The target is UPF0102 protein Arth_2474 from Arthrobacter sp.: MRAKDLLGRRGEELAAGYLESQGMRIVDRNWRCSEGEIDIVALDGDSLVIAEVKTRKSLAYGHPFEAVGVAKLARLHRLASAWCRDHELRMPCRRVDVVAVLDDGAGQPRVEHLRGVG

The starting nanobody, numbered sequentially along its chain, is: DVQLVESGGGLVQPGGSLRLSCAASGDTSDIFLMGWYRQAPGKQRELVATILRKGNTRYADSVKGRFTISRDNAKNTVYLQMNSLRPEDTAVYYCNALPINDLGRRRDYWGQGTLVTVSS

Folding the sequences together gives this model.
């Protein structure tokens, strides 16, 4: 297993834990369909949240929301609809969040959470 | 409201097995997710396993391969088969249910817990 794959899996685990600590309920992870993949599906009150996880070793790559372009955001919203259809749910309030996990391997990882990037 | 009643806890030797059950009653038509959490003395409550209405499961790393969650949607009951039990599995196990409805109102429901003790 490559080192970046292990970093990504650890990052998603840390992101899920962080979101739970903020009062959100994780209801699915790594959900896939023909249109793509959702890293984390969560509930925040009445809102369905699609959380995109970005794991980095440093802040050199810029702000987390800058790594999620318009086409990716549109796809994530389509994936949210597909997830809801697959589970026979109607969730009118939906949002995309980004969770940036900074893990340089030396200390405690830092988690930054951007609510509602699109 | 939803009421959750756990059963099946007890004392078991290391390497043994137990099967927990949790029956949901009341307004159960919208239960989307059911699961098990546990809390050992002096520790935070932690996820053990969850199962969606469609059968998708999620397990804590510490129990993968040893525990199996299942649910019977017709009976609104969730089960946790615990095999190869270890002293570290000693905890109060709580049943959890999350309903989702079209109005978007959701809250977690919790049982009162059932004690599992793994000891020689």
């Amino acid at each position: 297993m490559r080192a970046k794959d292990l970093l990504g899996r650890r990052g998603e685990e840390l992101a899920a834990g962080y979101l739970e600590s903020q009062g959100m309920r994780i209801v699915d992870r790594n959900w896939r369909c023909s249109e793509g993949e959702i890293d984390i599906v969560a509930l925040d009150g009445d809102s369905l949240v699609i959380a995109e996880v970005k794991t980095r070793k440093s802040l050199a790559y810029g702000h987390p929301f800058e790594a999620v372009g318009v086409a990716k955001l549109a796809r994530l919203h389509r994936l949210a609809s597909a997830w809801c259809r697959d589970h026979e749910l109607r969730m009118p309030c939906r949002r995309v969040d980004v969770v940036a996990v900074l893990d340089d391997g030396a200390g405690q990882p830092r988690v930054e959470h951007l609510r509602g990037v699109g | 409201d939803v009421q959750l009643v756990e059963s099946g806890g007890g004392l078991v030797q290391p390497g043994g097995s137990l099967r927990l059950s949790c029956a949901a009653s009341g307004d159960t038509s919208d239960i989307f997710l059911m699961g098990w959490y546990r809390q050992a003395p002096g520790k935070q409550r932690e996820l053990v396993a969850t199962i969606l209405r469609k059968g998708n499961t999620r397990y804590a790393d510490s129990v993968k391969g040893r525990f199996t969650i299942s649910r019977d949607n017709a009976k609104n009951t969730v089960y946790l088969q615990m095999n190869s039990l270890r002293p570290e599995d000693t905890a109060v196990y709580y049943c959890n249910a999350l309903p989702i409805n079209d109005l978007g109102r959701r809250r977690d429901y919790w049982g009162q817990g059932t004690l599992v003790t793994v000891s020689s």

All structures and binding effects here are predicted, not measured.

The first variant, I100→L with D102→G in CDR3, is predicted to bind about as well as the starting design, which remains the baseline. Leucine covers the target's L43 and L89 just as isoleucine does. Glycine gives up a salt bridge to target R90, so that bridge seems dispensable, unless leucine compensates.

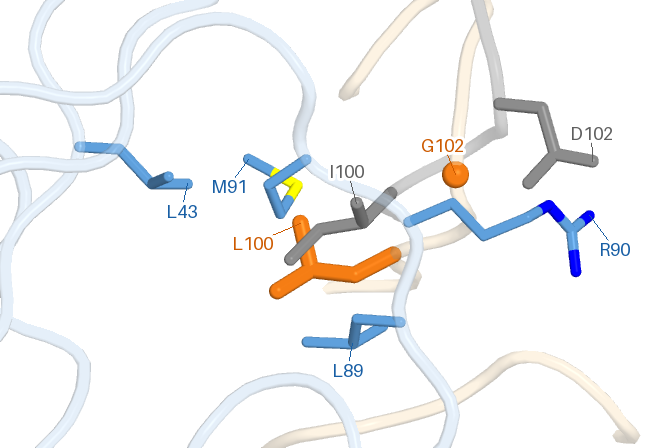
I100→L and D102→G beside target L43, L89, R90 and M91, with old side chains gray, new ones orange and target residues blue. These views use one predicted model apiece and draw its polar contacts as dashes; some don't hold up in repeat predictions, and the text doesn't count them.

R53→K in CDR2 and D108→W in CDR3, applied together, yield a far looser predicted binder. In the baseline, R53 hydrogen-bonds to the backbone of target H87, and D108 pairs with target R25. The variant cannot be placed reliably, and disrupting either contact could be responsible.

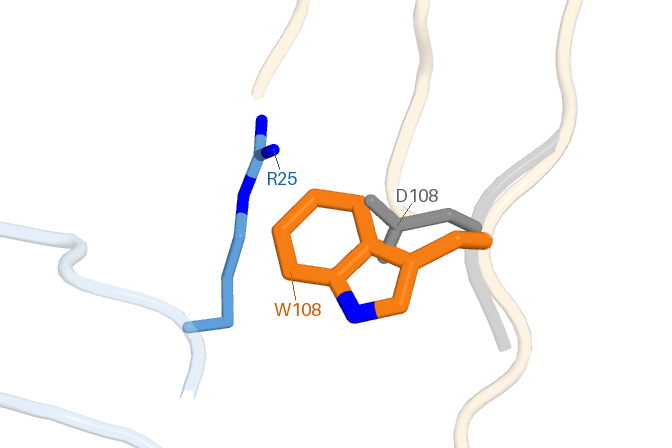
D108→W near target R25, with the variant laid onto the earlier pose.

Predicted affinity improves after N56→D in CDR2, and this becomes the baseline. The residue itself only grazes the target, at D28 before and R29 after. Nearby, binder K54 switches its salt bridge from target D86 to D28, binder L52 settles against target V27, and binder L33 moves from V27 to R25. The benefit may therefore be indirect.

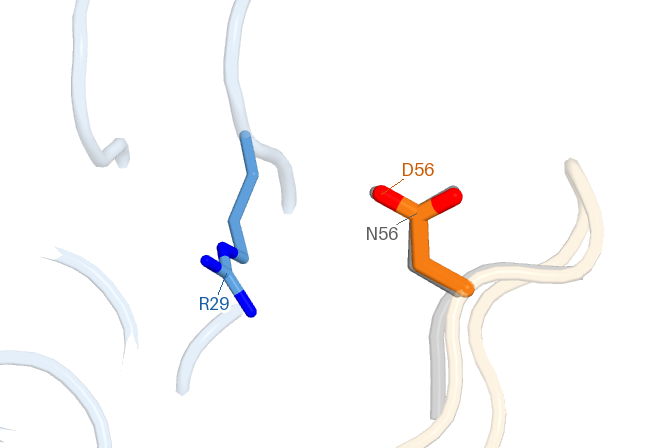
N56→D near target R29, with the old binder laid onto the new pose.

Against the target, the variant with T50→N in CDR2 and N101→A in CDR3 is modelled to perform better, and both substitutions are kept. Threonine hardly reaches target E20, whereas the longer asparagine hydrogen-bonds to it. Position 101 only brushes target L89 either way, so the new bond is the likelier explanation, though neither change is isolated.

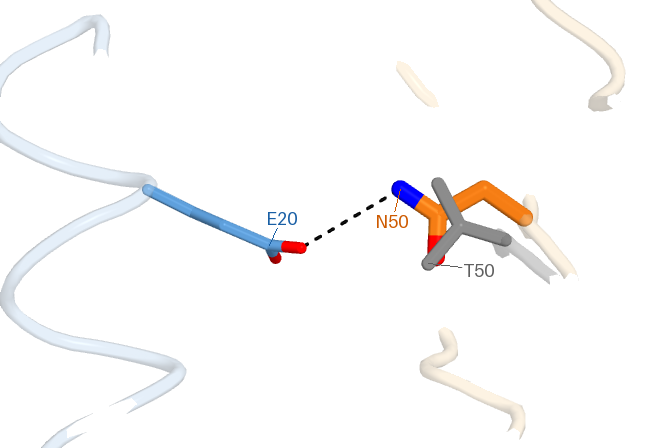
T50→N beside target E20.

I100→M with G104→F, both in CDR3, is predicted to reduce affinity sharply. I100 sits among the target's V27, L43, L89 and M91, while G104 lies just off R90 and M91. No dependable pose emerges, but a longer chain in that hydrophobic patch, or a ring replacing a flexible glycine, could keep the loop from seating.

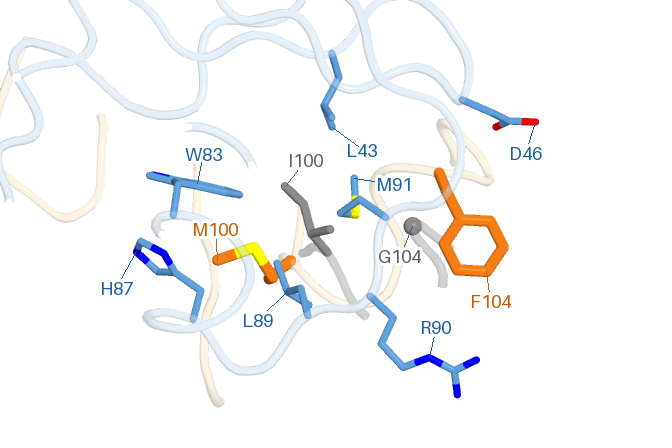
I100→M and G104→F laid onto the earlier pose, near target residues including L43, L89, R90 and M91.

The A101→L variant is expected to bind about as well as the baseline and is not kept. Leucine skims target L89 just as alanine does, suggesting that this CDR3 position offers little surface to bury.

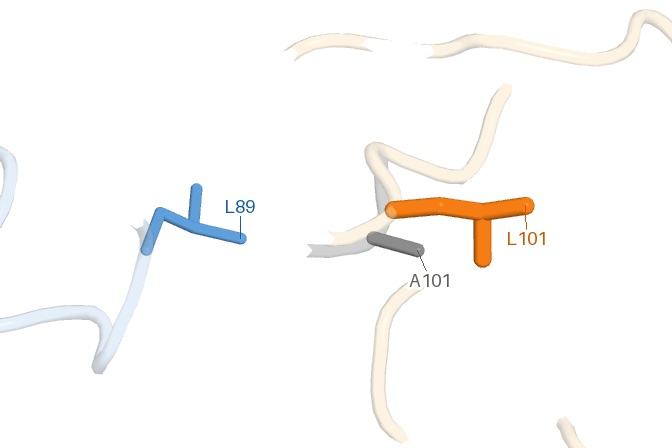
A101→L beside target L89.

R106→I, also in CDR3, yields a binder computed to be equivalent to the baseline, which stays. Isoleucine keeps the contact with target L43 and removes a positive charge near target R25. Relieving that repulsion is apparently not enough by itself.

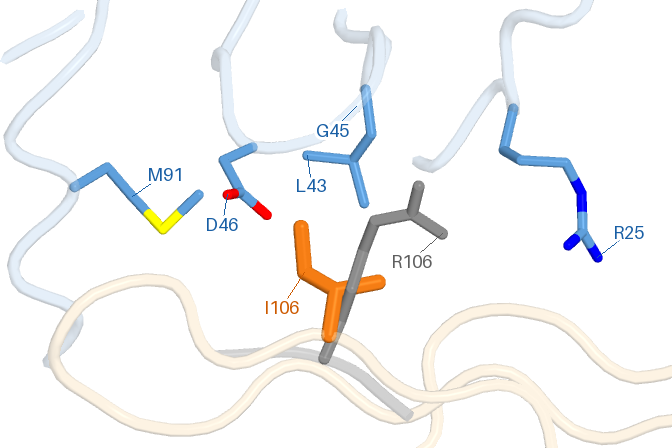
R106→I among target R25, L43, G45, D46 and M91.

Modelled affinity rises after R106→T, which is carried forward. Threonine also rests on target L43 and removes the charge near R25, so these contacts do not explain its advantage over isoleucine. A small polar side chain may better suit the neighbouring target loop at G45 and D46.

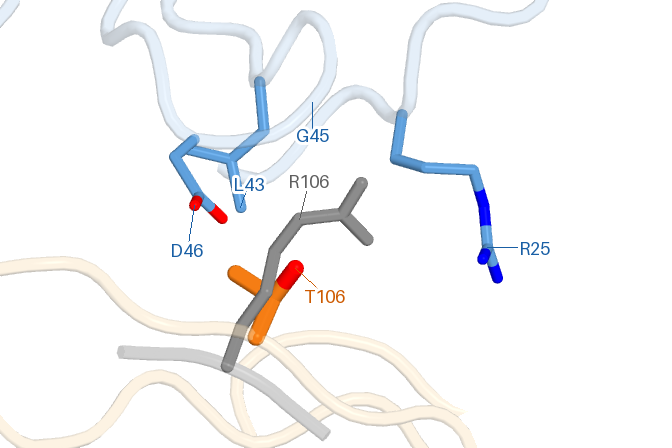
R106→T among target R25, L43, G45 and D46.

The variant combining R58→Y in CDR2 with T106→L performs far worse in the prediction. R58 forms salt bridges with the target helix at E13 and E20 and hydrogen-bonds to the E13 backbone. Tyrosine instead lies against target I26 and R29, and the pose shifts, breaking the bond from binder N50 to E20. Leucine retains the contact with target L43. Losing the charge pairs is a plausible cause, but losing threonine may also matter.

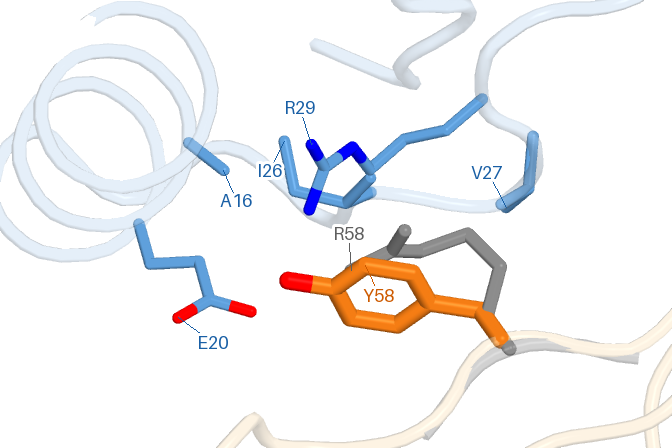
R58→Y near target A16, E20, I26, V27 and R29, with the old binder laid onto the new pose.

N50→Y is predicted to preserve affinity, so asparagine stays. Tyrosine keeps the hydrogen bond to target E20, leans on E20 and R25, and adds a bond to the I26 backbone. However, binder F32 leaves target W83 and H87 for L43, and the gains and losses may cancel.

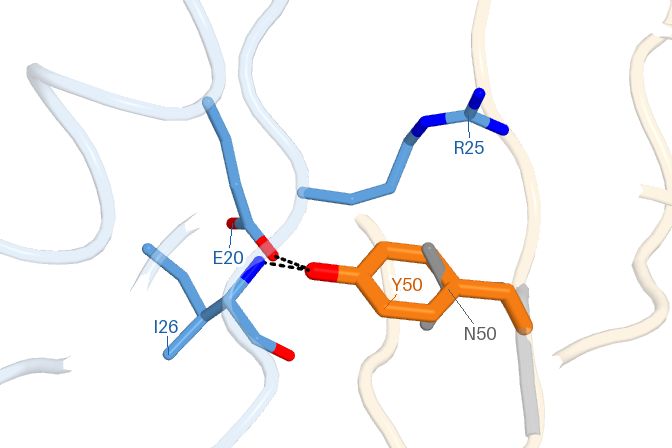
N50→Y near target E20, R25 and I26, with the old binder laid onto the new pose.

The variant with F32→L in CDR1 and I100→F in CDR3 is expected to bind far worse. F32 spans the target's V27, W83, H87 and L89, whereas leucine reaches only W83 and H87. The ring at 100 gains target W83 but loses M91, and binder L103 comes off target R90. Both replacements are hydrophobic, which suggests that this patch is also selective about shape.

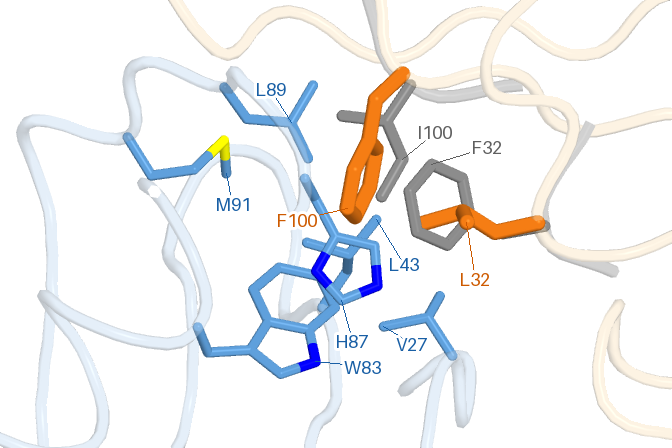
F32→L and I100→F against target V27, L43, W83, H87, L89 and M91.

R58→M, applied alone, yields a looser predicted binder. Methionine cannot form salt bridges with target E13 and E20, and moves to V27, D28 and R29. The shifted pose puts binder D56 near target D28 and binder D61 near target E13, both like-charge pairs. As with tyrosine, a neutral residue here accompanies a displaced binder, suggesting that arginine anchors the orientation.

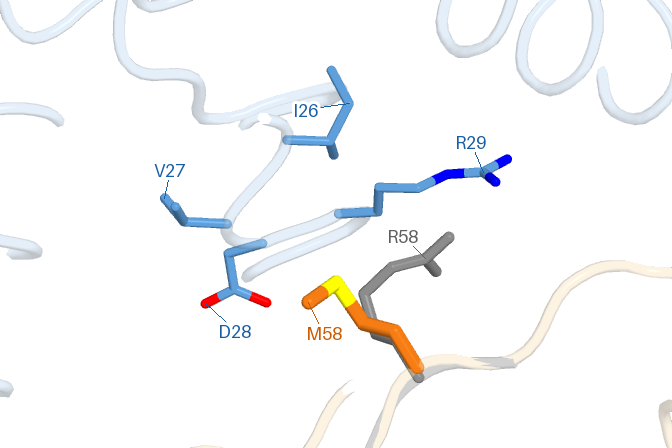
R58→M near target I26, V27, D28 and R29, with the old binder laid onto the new pose.

Computed affinity falls steeply after G104→H with D108→Y in CDR3. In the baseline, G104 makes a backbone-to-backbone hydrogen bond with target R90, and D108 pairs with target R25. The variant has no reliable pose. Tyrosine cannot supply the negative charge, and histidine may distort the loop, but their effects cannot be separated.

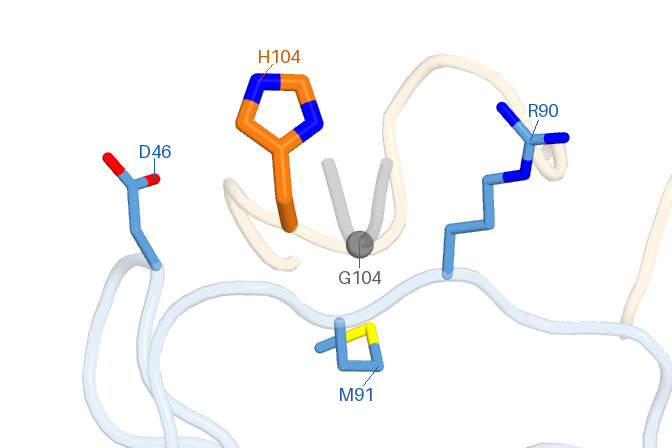
G104→H near target D46, R90 and M91.

Against the target, the I100→R and D108→E variant is modelled to perform far worse. Again the binder cannot be placed with confidence. Arginine would bring a charge into the hydrophobic patch around target L43 and L89, which is usually costly. Glutamate retains the charge that pairs with target R25, though its extra length may spoil the geometry.

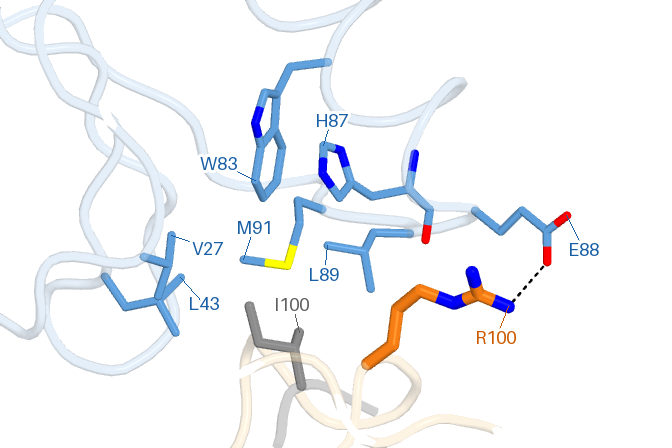
I100→R among target residues including V27, L43, L89 and M91.

L103→G in CDR3 is predicted to leave affinity about the same and is not adopted. Leucine's side-chain contact with target R90 gives way to a hydrogen bond between the two backbones, apparently an even trade.

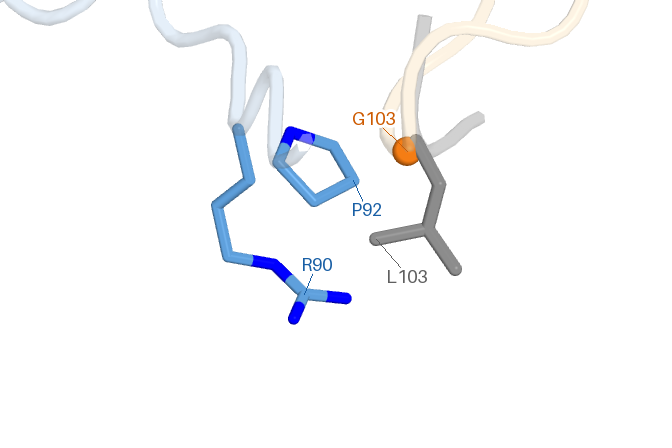
L103→G beside target R90 and P92.

The variant with L52→I in CDR2 and A101→N in CDR3 is predicted to bind better and becomes the baseline. Leucine touches target V27, D28 and R29, isoleucine only V27, and the restored asparagine merely grazes R90. The gain may come from neighbours: binder R53 now hydrogen-bonds to the backbone of target H87 and E88, and binder K54 returns from target D28 to D86. The improvement comes despite binder N50 losing its bond to target E20.

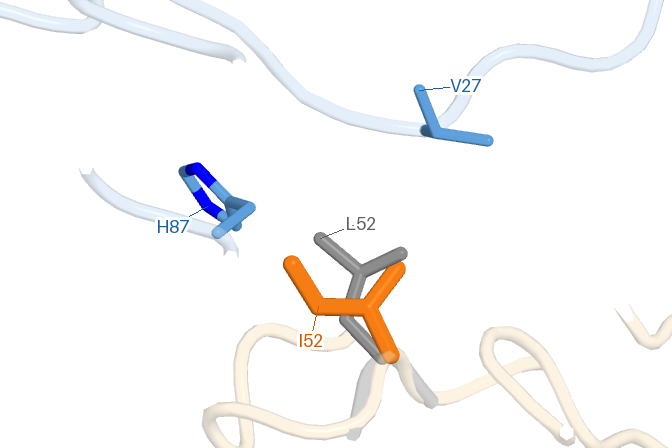
L52→I near target V27 and H87, with the old binder laid onto the new pose.

F32→G with D56→A yields a far looser binder in the prediction, with no trustworthy pose. Alanine removes a negative charge near target D28, which looks harmless, although aspartate helped earlier. Glycine deletes the whole ring lying on target V27, W83, H87 and L89, making it the likelier, but unproven, cause.

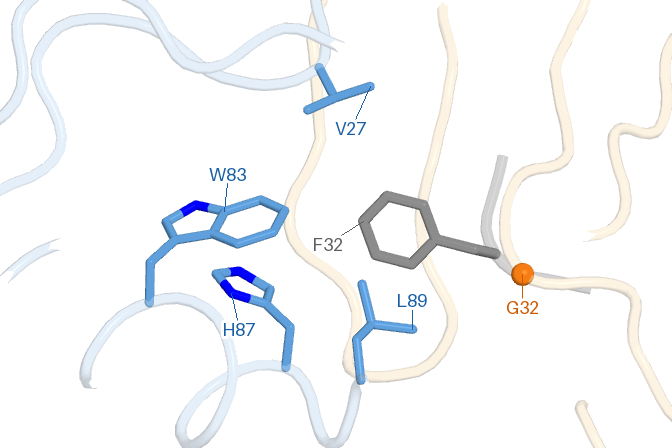
F32→G against target V27, W83, H87 and L89.

Predicted affinity drops after R105→Y in CDR3, so arginine stays. Tyrosine still touches target D46 but cannot form arginine's salt bridge with it, and the backbone bond between binder G104 and target R90 also disappears. The charge pair probably helps hold this stretch of loop in place.

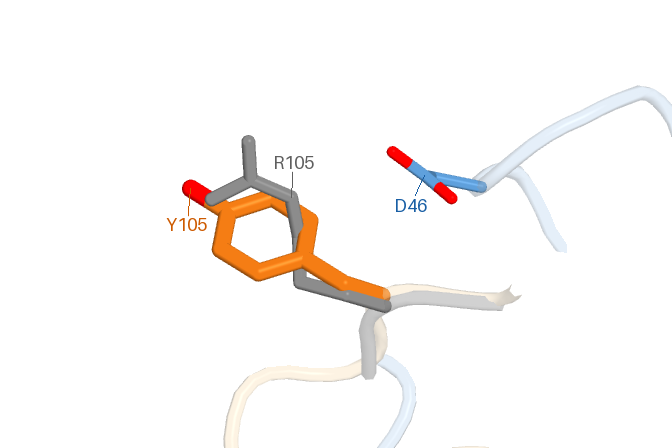
R105→Y beside target D46.

The best design overall carries T50→N, L52→I, N56→D and R106→T. It is predicted to bind far better than the start, although its modelled interface is only moderately confident. Its sequence is: DVQLVESGGGLVQPGGSLRLSCAASGDTSDIFLMGWYRQAPGKQRELVANIIRKGDTRYADSVKGRFTISRDNAKNTVYLQMNSLRPEDTAVYYCNALPINDLGRTRDYWGQGTLVTVSS

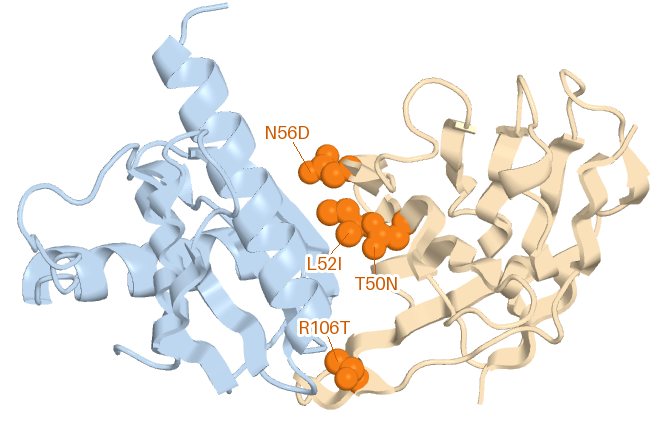
The final complex, with the target pale blue, the binder pale orange and side chains that differ from the start as orange spheres.

The predictions favor a binder that covers the target's hydrophobic patch, around V27, W83, L89 and M91, with an aromatic F32 and a branched aliphatic I100. Around this core they favor complementary charges: binder R58 against target E13 and E20, R105 against D46, D108 against R25, and K54 against D86. Single substitutions support the two arginines, whereas the case for 32, 100 and 108 rests on paired changes, and that for 54 on contacts alone.

Binder position 106 does best with a small polar threonine, which in the final model hydrogen-bonds to target G45 and D46. In CDR2, N50, I52 and D56 belong to the favored combination, perhaps partly by positioning their neighbours, while 101 to 103 in CDR3 appear tolerant. The changes to avoid are neutralizing R58 or R105 and, less certainly, shrinking F32, putting a ring or charge at 100, adding bulk at G104, or replacing D108.